Researcher: The target is a VRR-NUC domain-containing protein from Bacteroidales.

Target sequence: MKRDEDHIQETCVRWYRLVHRDKMITSFPAGYVFGGDATKRAILGKRMKDMGYMKGVPDLFIPHANRFYHGMFIEMKTPKGRLSPEQKESIRRLESENYKCTVCRSLDEFMKAVNEYMDAI

Starting minibinder: SDDSPATRRELAAQLAVVFKALFGQPKNLKKIEKNMKEMPAKELREALAIFSIAYERMVKEALGQ

A model of the two together, with the target as the first chain:
Amino acid sequence: MKRDEDHIQETCVRWYRLVHRDKMITSFPAGYVFGGDATKRAILGKRMKDMGYMKGVPDLFIPHANRFYHGMFIEMKTPKGRLSPEQKESIRRLESENYKCTVCRSLDEFMKAVNEYMDAI
Amino acid sequence: SDDSPATRRELAAQLAVVFKALFGQPKNLKKIEKNMKEMPAKELREALAIFSIAYERMVKEALGQ
């Protein structure tokens, strides 16, 4: 469910900012649900694309290199969520450029993945 | 709105209790607690709200509820 995914992500970001206050994290606002009809959504979609939005980019980016990778992208999913074809392709492309990509379905998974990444700095 | 040093200290103390209940004592705990004391009151309140919910969930799961 979309609300559960947003809540998990919010908690993860709060944990990150508390623990790694000297480090950056940013999100890519993909798939926001805006009010209005289909025409309004199409106009907004084109506007975001013209601004450089790329479908399938993971939800979060930690722009800090470690010994193995140039940075870490994190896709937040509910426990039952699945990667879209665009998400799978984006992850493949990012990994080919030596970025770490991981999928997290809980706060515990997020903390473990981020701690492991940060330990290799 | 109230961002006084006294308010920040009170909120940081509350947040540290909830943080330790959730995450234990990581080896850099003193640095993490210093981070809490340097946070604006608004950020501390928001972290407290989110982590308090997470803590309640942890307790309910431990009690089999």
């Amino acid at each position: 469910m979309k609300r559960d995914e947003d809540h998990i992500q919010e908690t993860c970001v709060r944990w990150y900012r508390l623990v790694h206050r000297d480090k950056m994290i940013t999100s890519f606002p993909a798939g926001y649900v805006f009010g209005g009809d289909a025409t309004k959504r199409a106009i907004l979609g084109k506007r975001m694309k013209d601004m450089g939005y790329m479908k399938g980019v993971p939800d979060l980016f930690i722009p800090h290199a470690n010994r193995f990778y140039h940075g870490m992208f994190i896709e937040m999913k509910t426990p039952k969520g699945r990667l879209s074809p665009e998400q799978k392709e984006s992850i493949r492309r990012l990994e080919s450029e030596n970025y770490k990509c991981t999928v997290c379905r809980s706060l515990d998974e997020f903390m473990k993945a981020v701690n492991e990444y940060m330990d290799a700095i | 709105s109230d961002d006084s040093p006294a308010t920040r200290r009170e909120l940081a103390a509350q947040l540290a209790v909830v943080f330790k209940a959730l995450f234990g004592q990581p080896k850099n705990l003193k640095k993490i607690e210093k981070n809490m004391k340097e946070m604006p009151a608004k950020e501390l309140r928001e972290a407290l709200a989110i982590f308090s919910i997470a803590y309640e969930r942890m307790v309910k799961e431990a009690l089999g509820q």

Modeller: All structures and effects discussed here are a structural model's predictions, plausible but unconfirmed by measurement.

Researcher: What does L15I do in the binder's first helix? The leucine only grazes target L18.

Modeller: This mutant is predicted to bind better and becomes the reference. I15 has no steady target contact, but binder A54 now meets target T11, while binder F19 loses target L18. The benefit may be indirect, with the branched isoleucine altering how the helices settle.

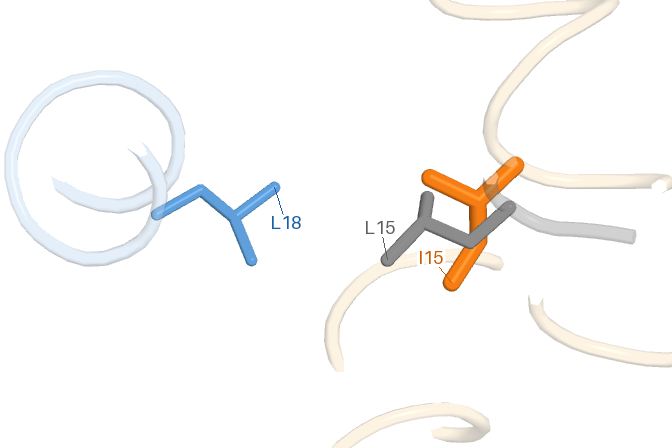
L15I beside target L18, with the old side chain gray, the new one orange and target residues blue. Dashes in these pictures mark polar contacts in a single prediction; only those that persist from model to model count as bonds in the text.

Researcher: In the third helix, binder F51 lies against target T11, R14, W15 and L18. What about F51I?

Modeller: That is expected to hurt, so F51 stays. Isoleucine only brushes target T11 and R14, and binder F23 loses target W15, although binder F19 regains target L18. The smaller side chain probably cannot span the surface that the aromatic ring covers.

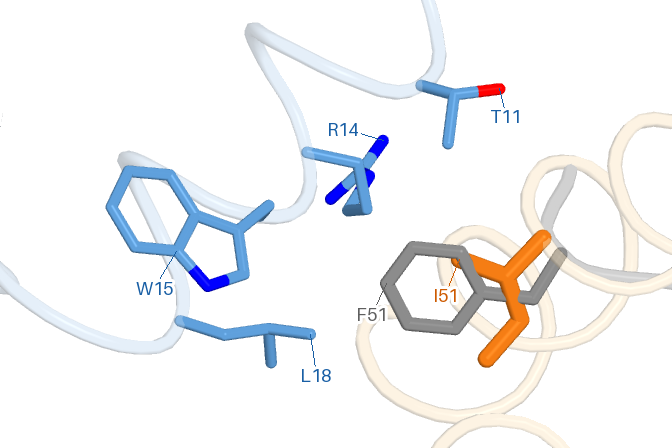
F51I with target T11, R14, W15 and L18.

Researcher: Binder I32, in the second helix, touches target L18 and V19. How does I32A fare?

Modeller: It is predicted to bind far better and becomes the reference. Alanine still touches target L18, and binder F19 now reaches target L18 and V19, though binder A47 loses its packing against target R14. Removing bulk likely lets the F19 ring settle onto this hydrophobic patch.

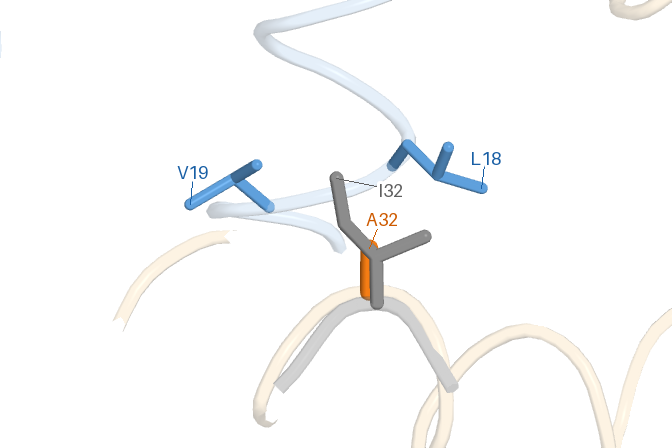
I32A with target L18 and V19.

Researcher: And M39A? That binder loop methionine rests on target L18 and R21.

Modeller: Predicted binding is about the same, so the reference keeps M39. Alanine just skims target R21, and binder F19 loses target L18. The methionine's contacts appear dispensable.

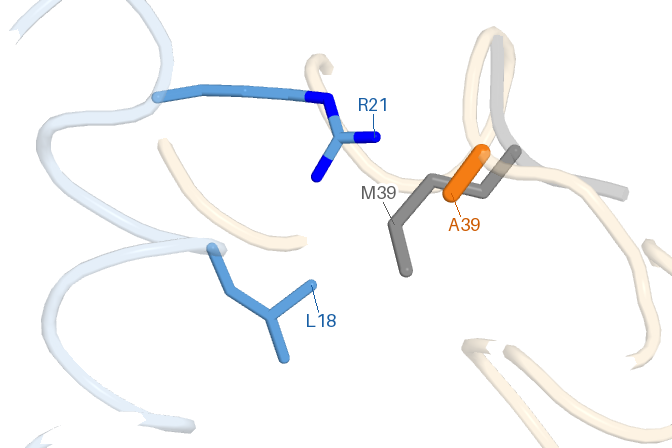
M39A with target L18 and R21.

Researcher: Binder E46, in the third helix, forms a salt bridge with target R14. What happens with E46Q?

Modeller: The mutation is predicted to diminish binding and is dropped. Glutamine makes a neutral hydrogen bond to target R14 in place of the salt bridge. That pairing may be less favorable, but one substitution cannot establish that charge is the cause.

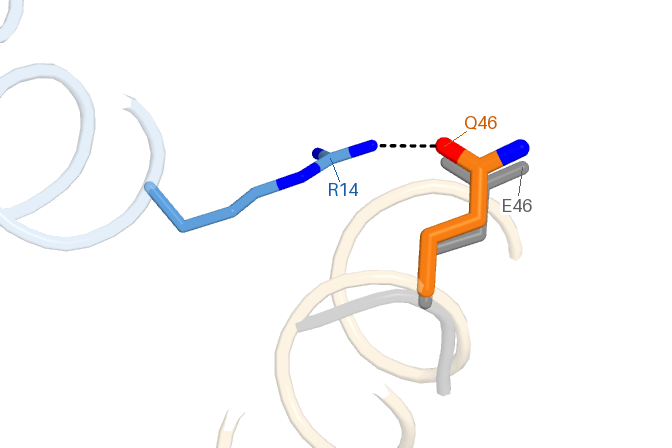
E46Q beside target R14.

Researcher: What about F23K and A47T together? Binder F23, in a loop, contacts target W15, L107 and M111, while binder A47, in the third helix, grazes target R14.

Modeller: The pair is expected to help, and both enter the reference. K23 lightly touches target D108 and M111, and T47 hydrogen-bonds to target R14. Binder L22 gains target L107, and binder N35 bonds to the backbone of target V19, while binder Q25 loses target M111. The new contacts may outweigh the lost aromatic packing, but neither mutation can be credited alone.

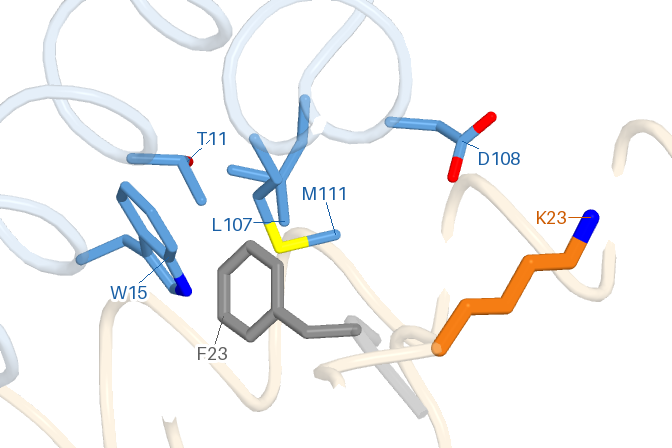
F23K with target T11, W15, L107, D108 and M111.

Researcher: Further along the third helix, binder R57 forms a salt bridge with target D4 and leans on target H7. Does R57Y change things?

Modeller: Little change in binding is expected, and R57 remains. Tyrosine keeps the contact with target H7 without the salt bridge, suggesting that the bridge adds little.

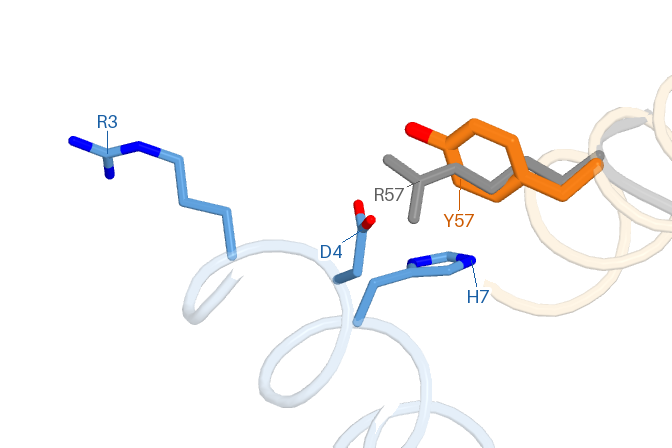
R57Y with target R3, D4 and H7.

Researcher: Binder I53, a helical turn earlier, also touches target H7. What does I53A do?

Modeller: It is predicted to bind about as well, so the reference stands. Alanine makes no lasting target contact, and binder R57 loses its bridge to target D4. This end of the interface seems to bear little load.

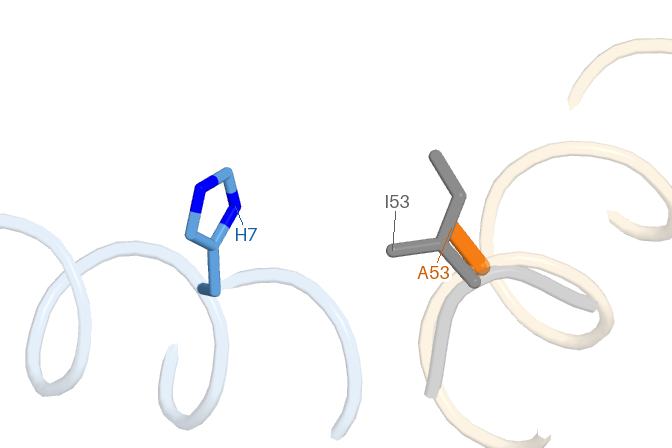
I53A beside target H7.

Researcher: Back at the salt bridge between binder E46 and target R14, what if E46K reverses the charge?

Modeller: Predicted binding hardly moves, and E46 is retained. Lysine lies against target R14, while the hydrogen bonds from binder T47 to target R14 and binder Q25 to target N115 disappear. A negative charge therefore seems unnecessary here. The contacts do not explain why lysine is tolerated when glutamine is not.

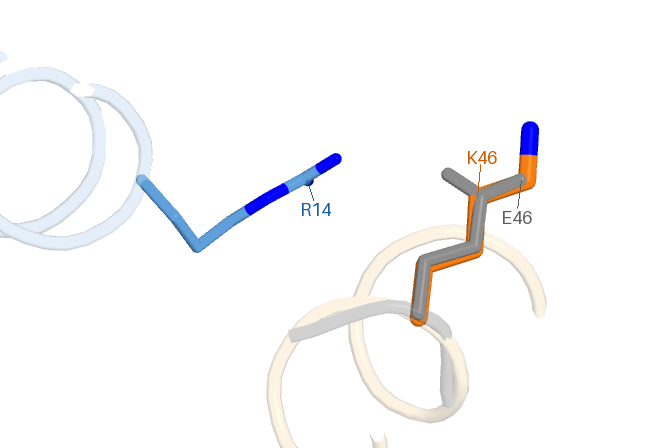
E46K beside target R14.

Researcher: In the second helix, binder N28 touches target W15 and V19 and hydrogen-bonds to target N115. How does N28D compare?

Modeller: It comes out roughly level in predicted binding and is not carried forward. Aspartate keeps target V19 and N115 but loses W15. The bonds from binder Q25 to target N115 and binder N35 to the backbone of target V19 also go. Its similar shape may preserve enough of the fit.

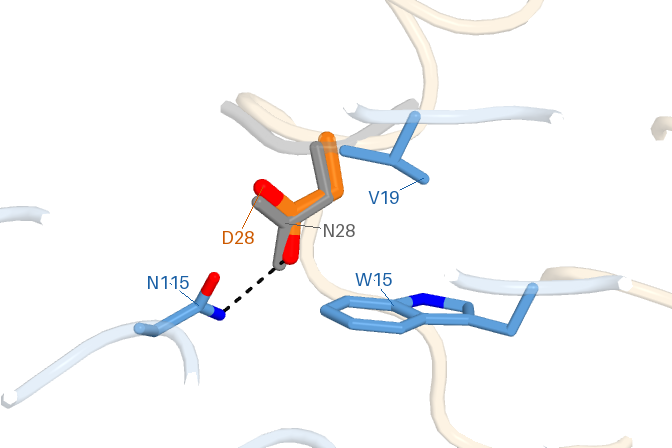
N28D with target W15, V19 and N115.

Researcher: Binder L22, in the first helix, sits against target L107. What is the effect of L22E?

Modeller: This mutant is predicted to bind far worse, so L22 stays. Glutamate still reaches target L107 but brings a negative charge close to target D108, and binder N28 loses target W15. Charge repulsion is a likely cause, along with the cost of pressing a carboxylate against a hydrophobic surface.

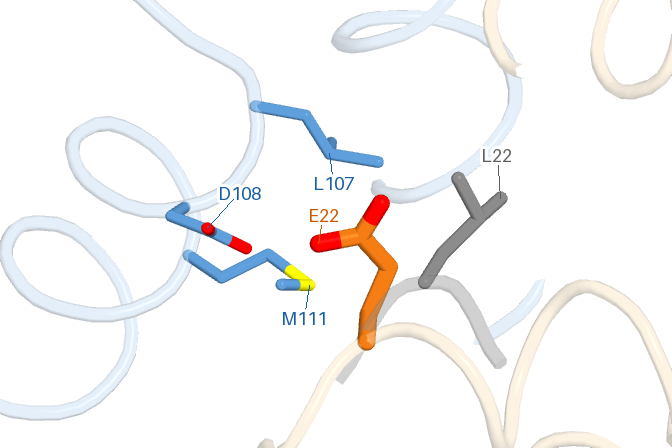
L22E with target L107, D108 and M111.

Researcher: What about R57L, replacing the binder arginine that contacts target D4 and H7?

Modeller: It is expected neither to help nor to hurt, leaving the reference as it is. Leucine rests on target H7 and, like tyrosine, apparently manages without the salt bridge.

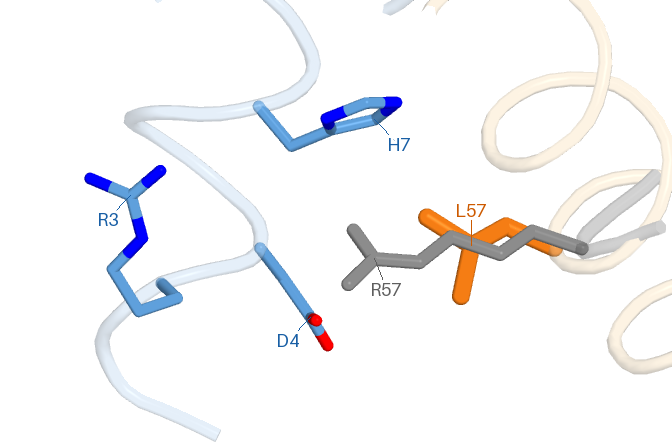
R57L with target R3, D4 and H7.

Researcher: And I53D, which puts a charge where the binder's isoleucine meets target H7?

Modeller: Binding is predicted to be similar, and I53 is kept. Aspartate only skims target H7. Binder R57 trades its bridge to target D4 for a hydrogen bond to H7, and binder K27 gains contact with target N115. As with alanine, hydrophobic bulk here looks optional.

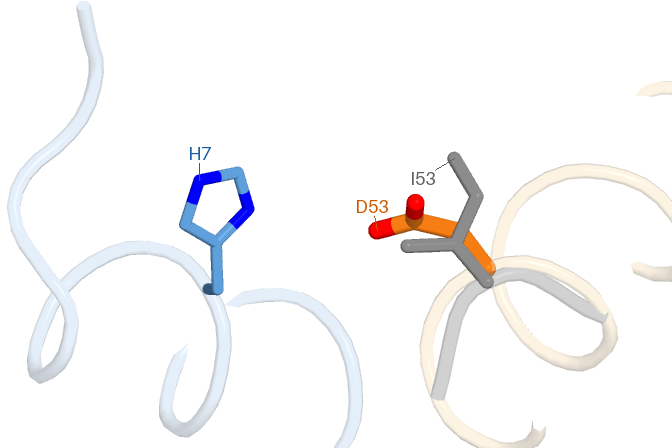
I53D beside target H7.

Researcher: How do G24Q and K27A fare together? Binder G24, in a loop, brushes target M111, and binder K27, in the second helix, forms a salt bridge with target D119.

Modeller: Together they are predicted to diminish binding, and neither is kept. Q24 hydrogen-bonds to target W15, but A27 has no stable target contact. Binder Q25 now touches target N115 without a hydrogen bond, binder N28 loses target W15, and binder A54 loses target T11. The cost could come from losing the bridge or glycine's backbone freedom, and the two cannot be separated here.

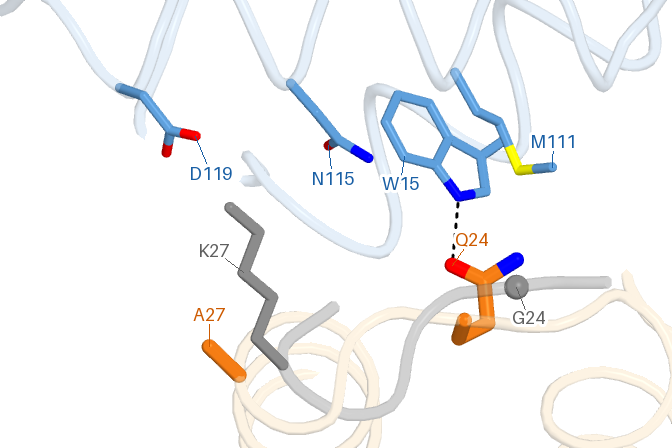
G24Q and K27A with target W15, M111, N115 and D119.

Researcher: Binder Q25, in the same loop, hydrogen-bonds to target N115. What follows from Q25N?

Modeller: No clear change in binding is predicted, so Q25 remains. The shorter amide scarcely reaches target N115, which suggests this hydrogen bond is a minor contributor.

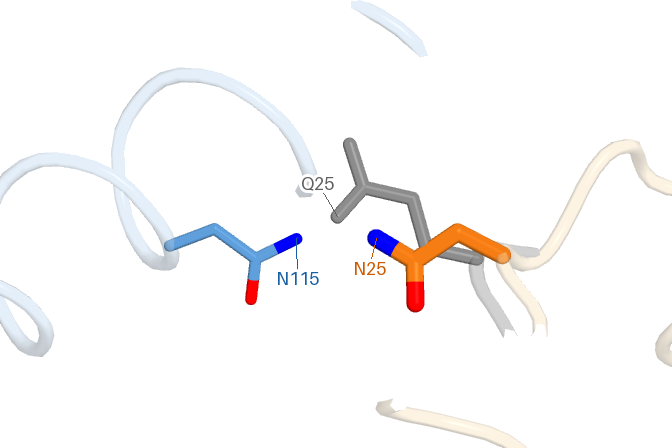
Q25N beside target N115.

Researcher: What does R57S do, putting a small side chain where the binder's arginine reaches target D4 and H7?

Modeller: Expected binding is about unchanged, and the reference keeps R57. Serine makes only a glancing contact with target H7. With tyrosine and leucine also tolerated, neither charge nor size appears to matter much here.

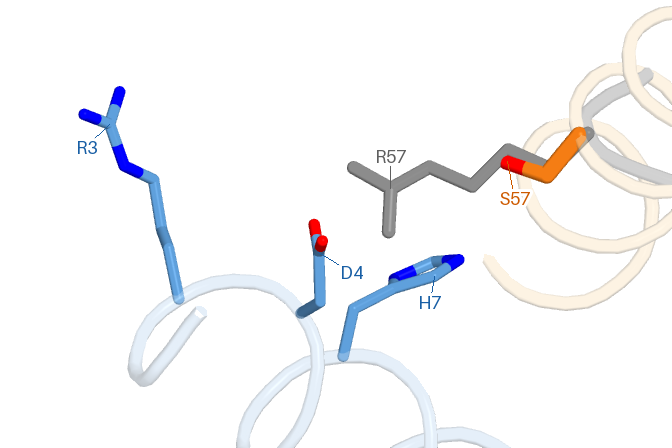
R57S with target R3, D4 and H7.

Researcher: Which design is best overall?

Modeller: The reference carrying L15I, F23K, I32A and A47T. It is predicted to bind far better than the start, and its interface is modelled with confidence.

Final sequence: SDDSPATRRELAAQIAVVFKALKGQPKNLKKAEKNMKEMPAKELRETLAIFSIAYERMVKEALGQ

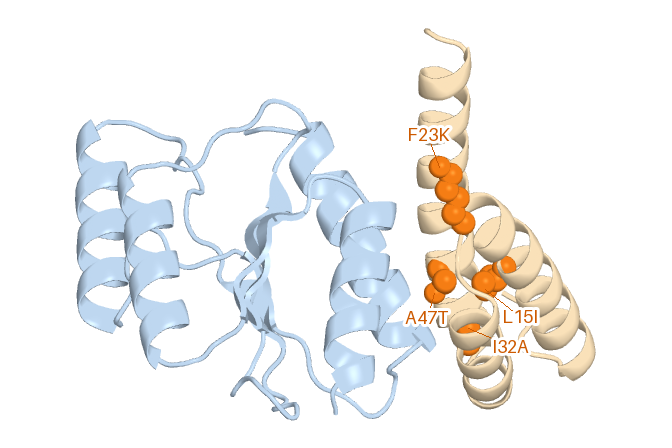
The whole final complex, with the target pale blue, the binder pale orange and side chains that differ from the start as orange spheres.

Researcher: What does this target want from a binder?

Modeller: The predictions favor close hydrophobic coverage of target W15, L18 and V19. Aromatic binder residues F19 and F51 supply it, with a small alanine at binder position 32 that seems to leave room for F19. Binder L22 provides a nonpolar partner for target L107, and isoleucine is preferred to leucine at binder position 15, probably indirectly.

Around that core, they favor binder K23 and T47 as a pair, with T47 hydrogen-bonding to target R14, and keeping binder G24 with K27, which pairs with target D119. Binder N35 bonds to the target backbone, though no mutant probes it. Binder positions 25, 28, 39, 53 and 57 tolerate the substitutions tried, and position 46 accepts glutamate or lysine.

In the binder, the predictions argue against shrinking F51 to isoleucine, restoring bulk at 32, placing glutamine at 46 and, especially, putting a negative charge at 22 beside target D108.